# Mutating a minibinder against an actinomycete hemerythrin domain-containing protein

The starting design was a 76-residue, two-helix minibinder modelled against a hemerythrin domain-containing protein from Actinomycetes.

Target: MLTPEGTHTMPEQPHDNPFADPDRVRAVGEHLLRVHGDLRRELATALSGVDDVIARLATEPAGPGEAAQGRSLAQHCLTVCDALEQHHSGEDGALGPLERLFPQLGPAVERIRAEHRTVAADLARVRELAASLDDDGVDAERVRDELATLTAGIERHFAYEERELLPAMGVTVP

Starting design: RRRRLLDETLRELAREYYEFFFYVFLDLIAYLRRRRRFAAFRGDDGDDFDRDDDRDDRKIFSFLADVFEDFLDMFL

This is the structural model for those sequences.
């Protein structure tokens, strides 16, 4: 039977600090859920768009109208990559103070930083291939494979963050 | 003298919370700027934002403004 002590313990000294208001900390966790939800949706939308390109190329040769759609999809993929990188950059800045405020989160913080590096490698591969969608979908299968890898990694990463960080912030995780 | 030591402890703790909330604020700003761009990719009109999301965003901004005011009152 696992002991619940390590993940639900409040810091010893918040009662004298006006910034330690549980409502303020909970609002941060709710923001995290909202950002994660939106990023999950945008990844799914990008992946679906690439699947549509692949299906269309299987039924007819690429034409001028598909080039414009490929540019829009490439821009969407790059925007998702930028959003993930930007979100993780903000988290990386916050993780130091978070660990000092909640020392029991140290192992989680360490793993989250490592996962950000893995995601960064996945993002780099997606960025490199995304331009091919503009080039009549030449590498659409490879883009799809890398987006699927990124999507799976992000889902594991977001679930880990939500499971390990949100209880300490007073957010109930279903 | 106890009061002074407590004040320094509160200041150190407040700096950690301020740093934490500062990065959260940057992420919130970036998120709000991105949200309109993503709506365009889905075909949503930017004017059709979820009303509940707008209220939650204003609540988070109001909360962060209160945090920054408390920080300024403590240190300035």
């Amino acid at each position: 039977m696992l002991t619940p002590e390590g993940t639900h313990t409040m810091p010893e000294q918040p009662h004298d600090n006006p910034f330690a208001d549980p409502d303020r900390v909970r609002a941060v966790g709710e923001h995290l859920l909202r950002v994660h939800g939106d990023l999950r949706r945008e990844l799914a939308t990008a992946l679906s768009g690439v699947d549509d390109v692949i299906a269309r190329l299987a039924t007819e040769p690429a034409g001028p109208g598909e080039a414009a759609q490929g540019r829009s999809l490439a821009q969407h993929c790059l925007t998702v990559c930028d959003a993930l990188e930007q979100h993780h950059s903000g988290e990386d800045g916050a993780l130091g103070p978070l660990e000092r405020l909640f020392p029991q989160l140290g192992p989680a913080v360490e793993r989250i930083r490592a996962e950000h590096r893995t995601v960064a490698a996945d993002l780099a591969r997606v960025r490199e291939l995304a331009a091919s969608l503009d080039d009549d979908g030449v590498d659409a299968e490879r883009v799809r494979d890398e987006l699927a890898t990124l999507t799976a990694g992000i889902e594991r990463h977001f679930a880990y963050e939500e499971r390990e960080l949100l209880p300490a912030m007073g957010v109930t995780v279903p | 003298r106890r009061r002074r030591l407590l004040d320094e402890t509160l200041r150190e703790l407040a700096r950690e919370y301020y740093e934490f909330f500062f990065y959260v604020f940057l992420d919130l700003i970036a998120y709000l700027r991105r949200r309109r761009r993503f709506a365009a990719f889905r075909g949503d009109d930017g004017d059709d934002f979820d009303r509940d999301d707008d209220r939650d965003d204003r609540k988070i901004f109001s909360f962060l403004a209160d945090v920054f005011e408390d920080f300024l009152d403590m240190f300035l």

The binder's first helix lay along the target's helices and supplied most of the interface, while its second reached target Phe19, Arg24, Ala27 and Arg34. All structures and binding effects were computed, not measured. Mutations always refer to the binder.

## Trial 1: Tyr23→Gln, Arg42→Ser

In the first helix, Tyr23 lay against target Gly93 and Ala94, and Arg42 formed a salt bridge with target Glu42. Introduced into the starting design, these mutations produced a predicted loss in binding. No reliable pose emerged, leaving the cause unresolved.

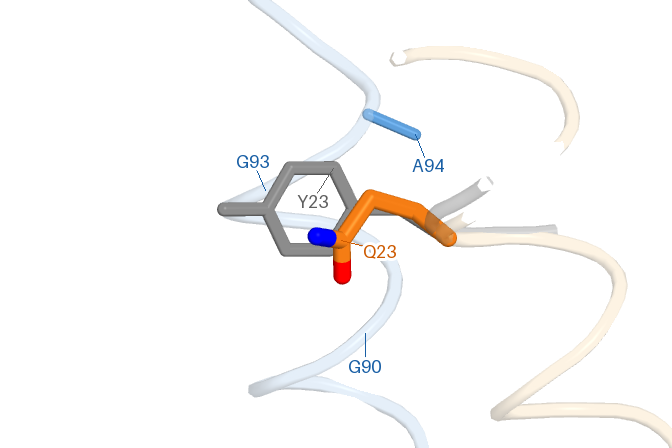
Tyr23→Gln near target Gly90, Gly93 and Ala94, with the old side chain gray, the new one orange and target residues blue. The close-ups each come from a single predicted structure, whose polar contacts are dashed; some don't hold up in repeat predictions, and the text doesn't count them.

## Trial 2: Arg37→Lys, Asp56→Glu

Arg37 rested against target Thr79, and Asp56 against target Arg34. Applied to the running best, the pair was predicted to be binding-neutral and was not kept. Lys37 still met Thr79, while Glu56 only grazed Arg34. Both mutations preserved charge, which may explain the tolerance.

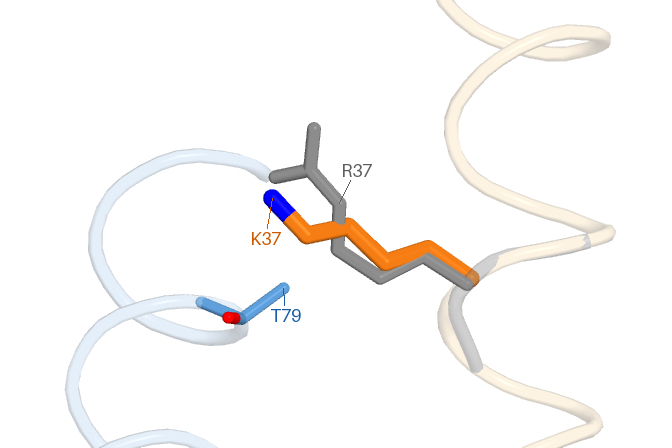
Arg37→Lys beside target Thr79.

## Trial 3: Phe41→Arg, Asp70→Ser

Phe41 covered target Gln75, His76 and Thr79, while Asp70 touched target Phe19 and paired with target Arg24. With both replaced, predicted binding worsened. Arg41 hydrogen-bonded to His76, but the aromatic packing and the salt bridge were gone, and either loss could have mattered.

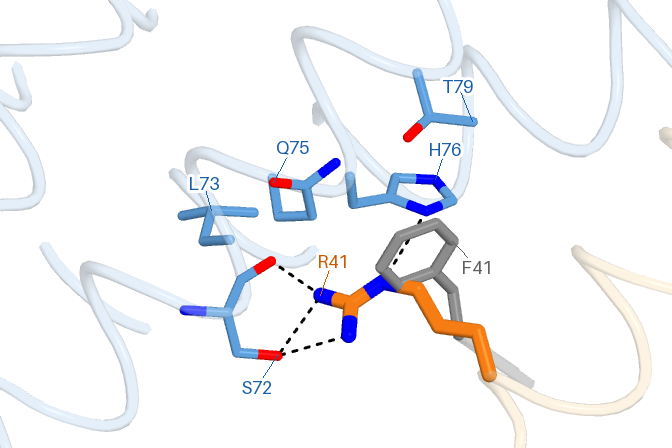
Phe41→Arg near target Ser72, Leu73, Gln75, His76 and Thr79.

## Trial 4: Phe63→Asp

Phe63, in the second helix, leaned on target Arg24 and Ala27. Predicted binding after mutation was on par with that of the running best, which remained the starting design. Asp63 made no lasting contact, suggesting that the ring was dispensable.

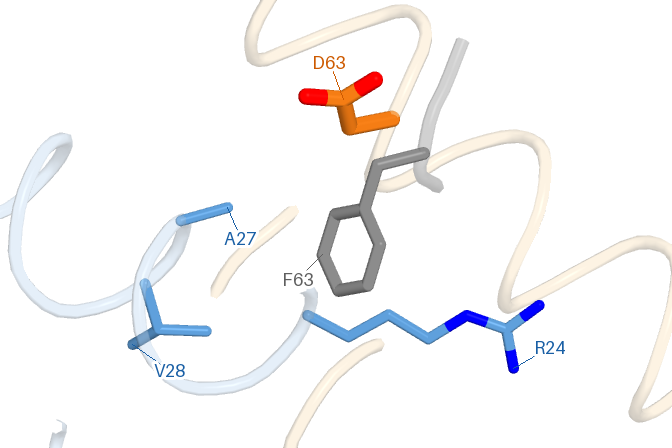
Phe63→Asp near target Arg24, Ala27 and Val28.

## Trial 5: Leu64→Phe

Neighboring Leu64 had no consistent contact with the target. The outcome was a predicted gain in binding, and this design became the running best. Phe64 made no stable contact either, so the interface did not explain the gain. Better packing within the binder was one possibility.

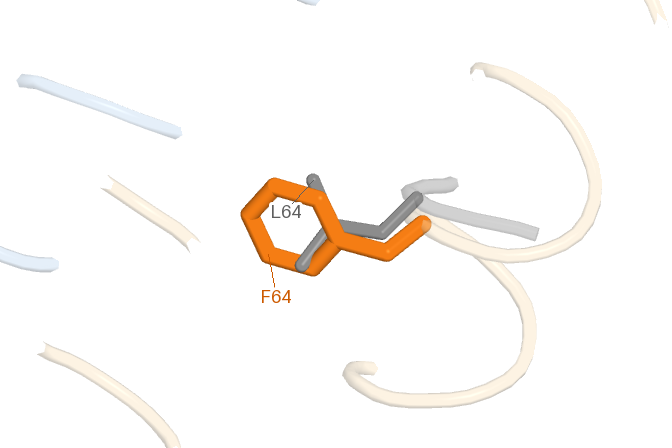
Leu64→Phe, with no target residue close enough to draw.

## Trial 6: Tyr17→Asp, Phe21→Glu, Asp27→Glu, Met74→Arg

Tyr17, Phe21 and Met74 surrounded target Phe19. Tyr17 also reached target Ala20 and Leu101, Phe21 met target Arg24 and Val28, and Asp27 hydrogen-bonded to target His87. The mutated sequence was predicted to bind far more loosely. Glu21 still touched Phe19, but the other new residues made marginal contacts at most, and binder Glu16 lost its salt bridge to target Arg100. Charging a largely hydrophobic patch was probably costly, although no mutation was isolated.

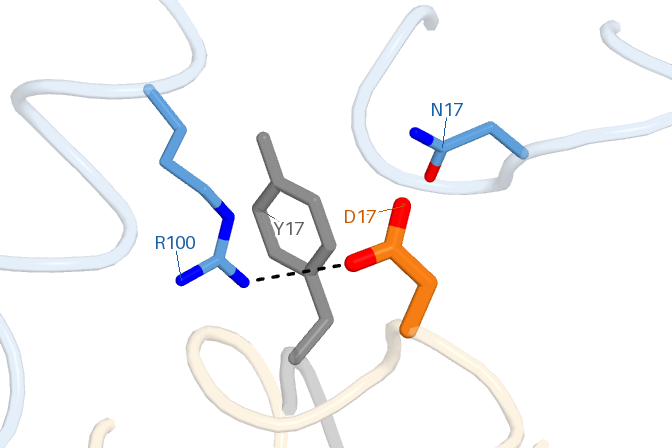
Tyr17→Asp near target Asn17 and Arg100, with the old binder laid onto the new pose.

## Trial 7: Leu10→Glu

Leu10, early in the first helix, touched target Pro14. Introduced into the running best, glutamate produced no net change in predicted binding and was dropped. Glu10 had no steady partner, suggesting that this peripheral contact contributed little.

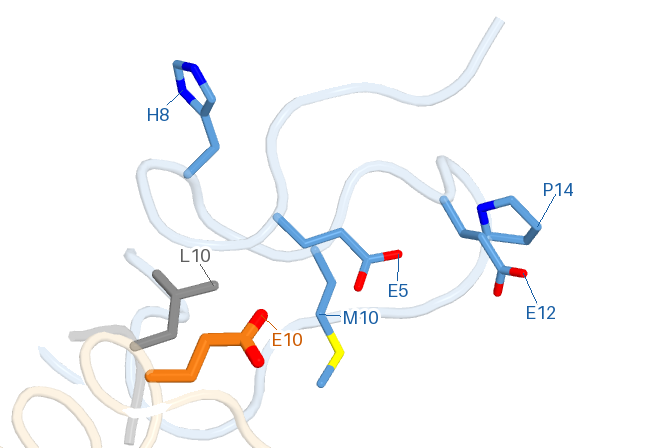
Leu10→Glu near target Glu5, His8, Met10, Glu12 and Pro14.

## Trial 8: Phe63→Ile, Asp66→Gly

Phe63 lay against target Arg24 and Ala27, and Asp66 only brushed Arg24. Together, the mutations were predicted to favor binding and were carried forward. Ile63 kept both contacts, the Gly66 backbone hydrogen-bonded to Arg24, and binder Asp57 gained a salt bridge with target Arg34. Smaller residues may have let the second helix settle more favorably.

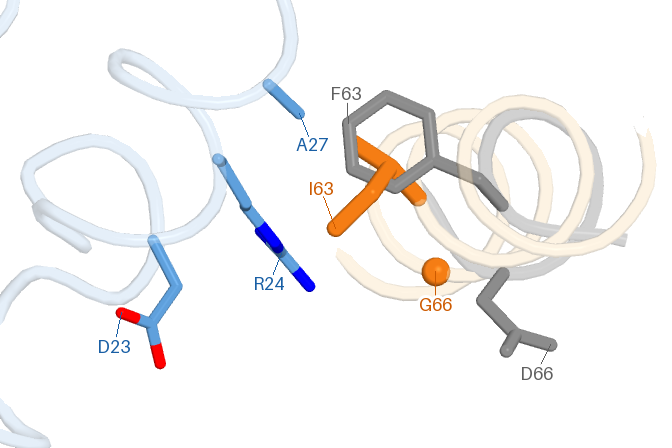
Phe63→Ile and Asp66→Gly near target Asp23, Arg24 and Ala27.

## Trial 9: Arg35→His, Asp57→Gln

Binder Arg35 sat near the like-charged target Arg34, with which Asp57 formed a salt bridge. When both were replaced, predicted binding worsened. His35 hydrogen-bonded to target Asp38, but Gln57 lost contact. Losing the bridge may have outweighed any relief of repulsion.

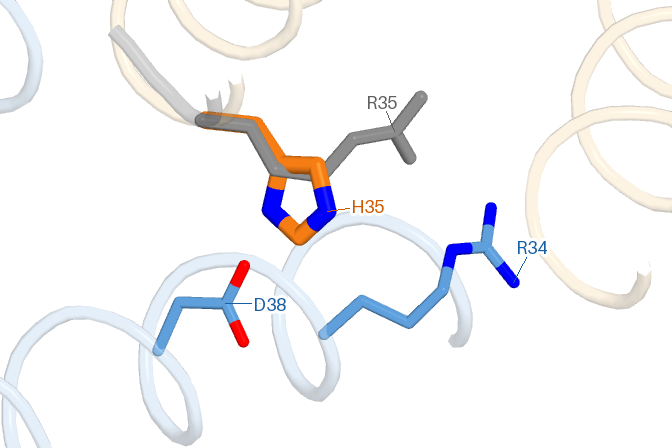
Arg35→His near target Arg34 and Asp38.

## Trial 10: Ile63→Tyr

Ile63 nestled against target Arg24 and Ala27. Predicted binding after mutation was worse than that of the running best. Tyr63 kept these contacts and added target Asp23, so more contact did not help. A bulky ring may have fitted less well here.

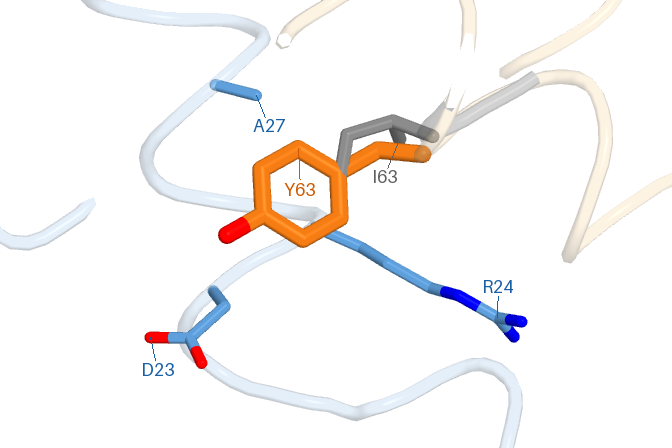
Ile63→Tyr near target Asp23, Arg24 and Ala27.

## Trial 11: Arg2→Tyr, Phe41→Tyr

Arg2 had no regular partner, whereas Phe41 covered target Gln75, His76 and Thr79. The outcome was no real change in predicted binding, and neither mutation was retained. Tyr2 remained unengaged, and Tyr41 kept His76 while shifting toward target Thr45 and Ser72. Either ring apparently suited position 41.

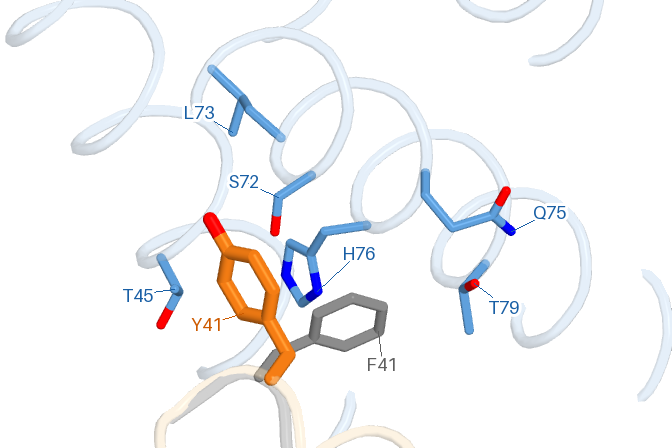
Phe41→Tyr near target Thr45, Ser72, Leu73, Gln75, His76 and Thr79.

## Trial 12: Phe21→Pro, Arg37→Tyr

Phe21 pressed against target Arg24 and Val28, and Arg37 hydrogen-bonded to target Thr79. The sequence containing both mutations was predicted to bind far more loosely, and its pose was uncertain. Proline lacks a backbone hydrogen-bond donor and may have disrupted the first helix, though Tyr37 could also have contributed.

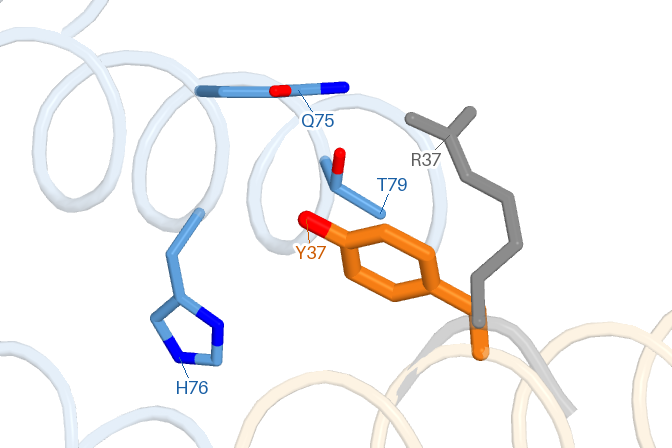
Arg37→Tyr near target Gln75, His76 and Thr79.

## Trial 13: Leu13→Val, Phe21→Trp

Leu13 skimmed target Asn17 and Leu101, and Phe21 met target Arg24 and Val28. Introduced into the running best, the pair produced a predicted loss in binding. Both positions kept their partners, but binder Ile63 lost target Ala27, and Gly66 lost its hydrogen bond. The larger indole may have displaced the second helix.

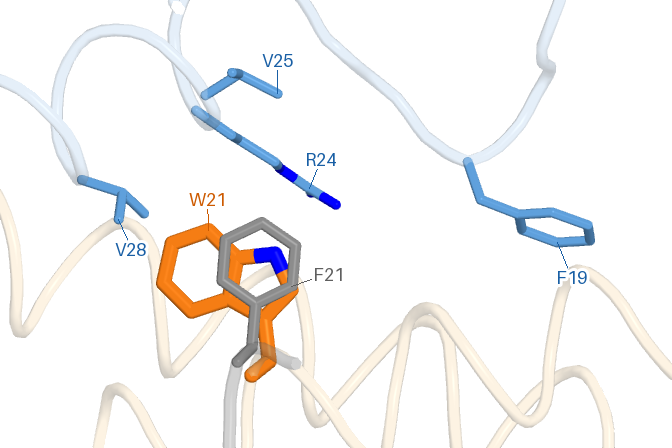
Phe21→Trp near target Phe19, Arg24, Val25 and Val28.

## Trial 14: Ala14→Leu, Asp57→Gln, Val67→Met, Phe71→Arg

Ala14, Val67 and Phe71 all touched target Phe19, while Asp57 paired with target Arg34. Applied to the running best, the set was predicted to disfavor binding. None of the replacements retained Phe19, and Gln57 touched Arg34 without a salt bridge. Either change could have contributed.

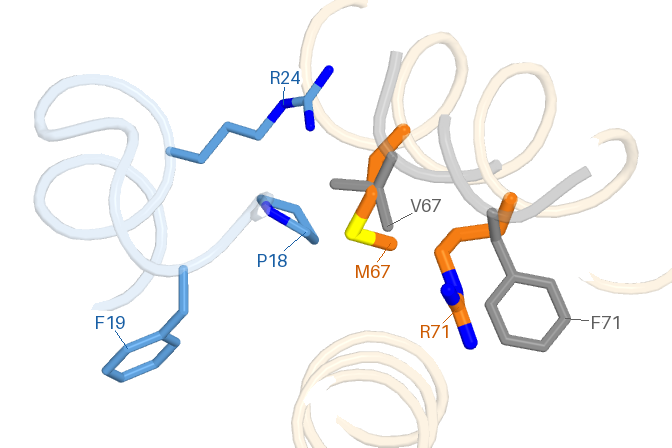
Val67→Met and Phe71→Arg near target Pro18, Phe19 and Arg24.

## Trial 15: Tyr17→Ala, Arg35→Tyr, Phe41→Met, Asp53→Ser

Tyr17 spanned target Phe19, Ala20 and Leu101, and Phe41 covered target Gln75, His76 and Thr79. Arg35 and Asp53 lay near target Arg34. With these replaced, predicted binding worsened. Met41 preserved its contacts, but Ala17 reached only Phe19, and binder Glu16 lost its bridge to target Arg100. As in trial 6, removing the Tyr17 ring was a plausible but unproven cause.

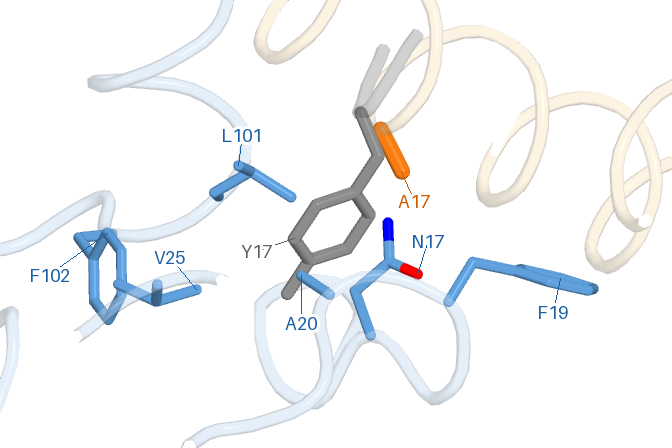
Tyr17→Ala near target Asn17, Phe19, Ala20, Val25, Leu101 and Phe102.

## Trial 16: Asp7→Ser, Tyr23→Trp, Arg34→Asn, Phe71→Leu

Asp7 had no steady partner. Binder Tyr23 lay against target Gly93 and Ala94, binder Arg34 against target Ala83, and Phe71 against target Phe19. Predicted binding after mutation was better than that of the running best, and all four were kept.

Trp23 covered the same small residues, whose flat surface may suit a broad ring. Asn34 retained Ala83 and hydrogen-bonded to target Gln86, while binder Arg37 gained a salt bridge with target Asp82. Ser7 and Leu71 made no lasting contact. No single mutation could be credited.

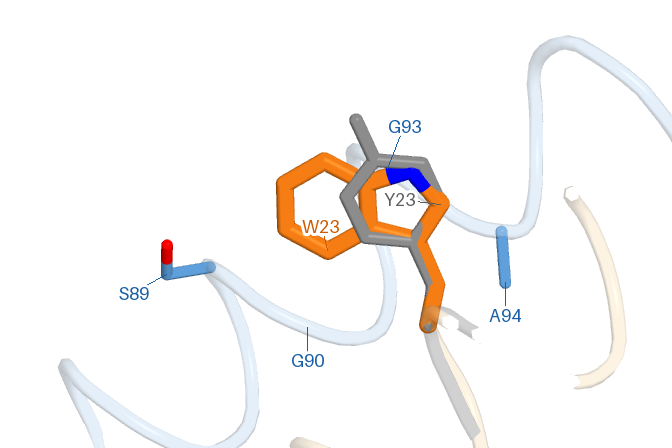
Tyr23→Trp near target Ser89, Gly90, Gly93 and Ala94.

## Final design

The best design combined the mutations from trials 5, 8 and 16. It had a confidently modelled interface and was predicted to bind far better than the start.

Final sequence: RRRRLLSETLRELAREYYEFFFWVFLDLIAYLRNRRRFAAFRGDDGDDFDRDDDRDDRKIFSIFAGVFEDLLDMFL

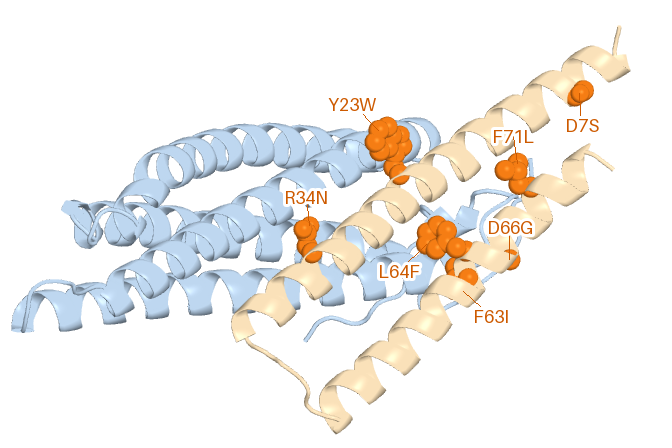
The final complex, with the target pale blue, the binder pale orange and side chains that differ from the start as orange spheres.

## What the predictions favor

The predictions favored a first helix rich in aromatic residues. Binder Tyr17 covered target Phe19 and Ala20, Phe21 met target Arg24 and Val28, and Trp23 lay over target Gly93 and Ala94. Position 41 accepted Phe or Tyr against target His76. Binder Phe20, Tyr31 and Phe38 also made broad contacts but were never varied.

Polar groups complemented this packing. Binder Asp27 hydrogen-bonded to target His31 and His87, and Asn34 to target Gln86. Binder Glu16 and Glu19 paired with target Arg100, while Arg37 and Arg42 paired with target Asp82 and Glu42, respectively.

On the second helix, the predictions favored Phe64, the compact combination of Ile63 and Gly66, and aspartates facing target arginines: Asp53, Asp56 and Asp57 at Arg34, and Asp70 at Arg24.

The clearest change to avoid was Ile63→Tyr. Replacing binder Tyr17 or Phe21, or neutralizing Asp57 or Asp70, also accompanied predicted losses, although always alongside other mutations.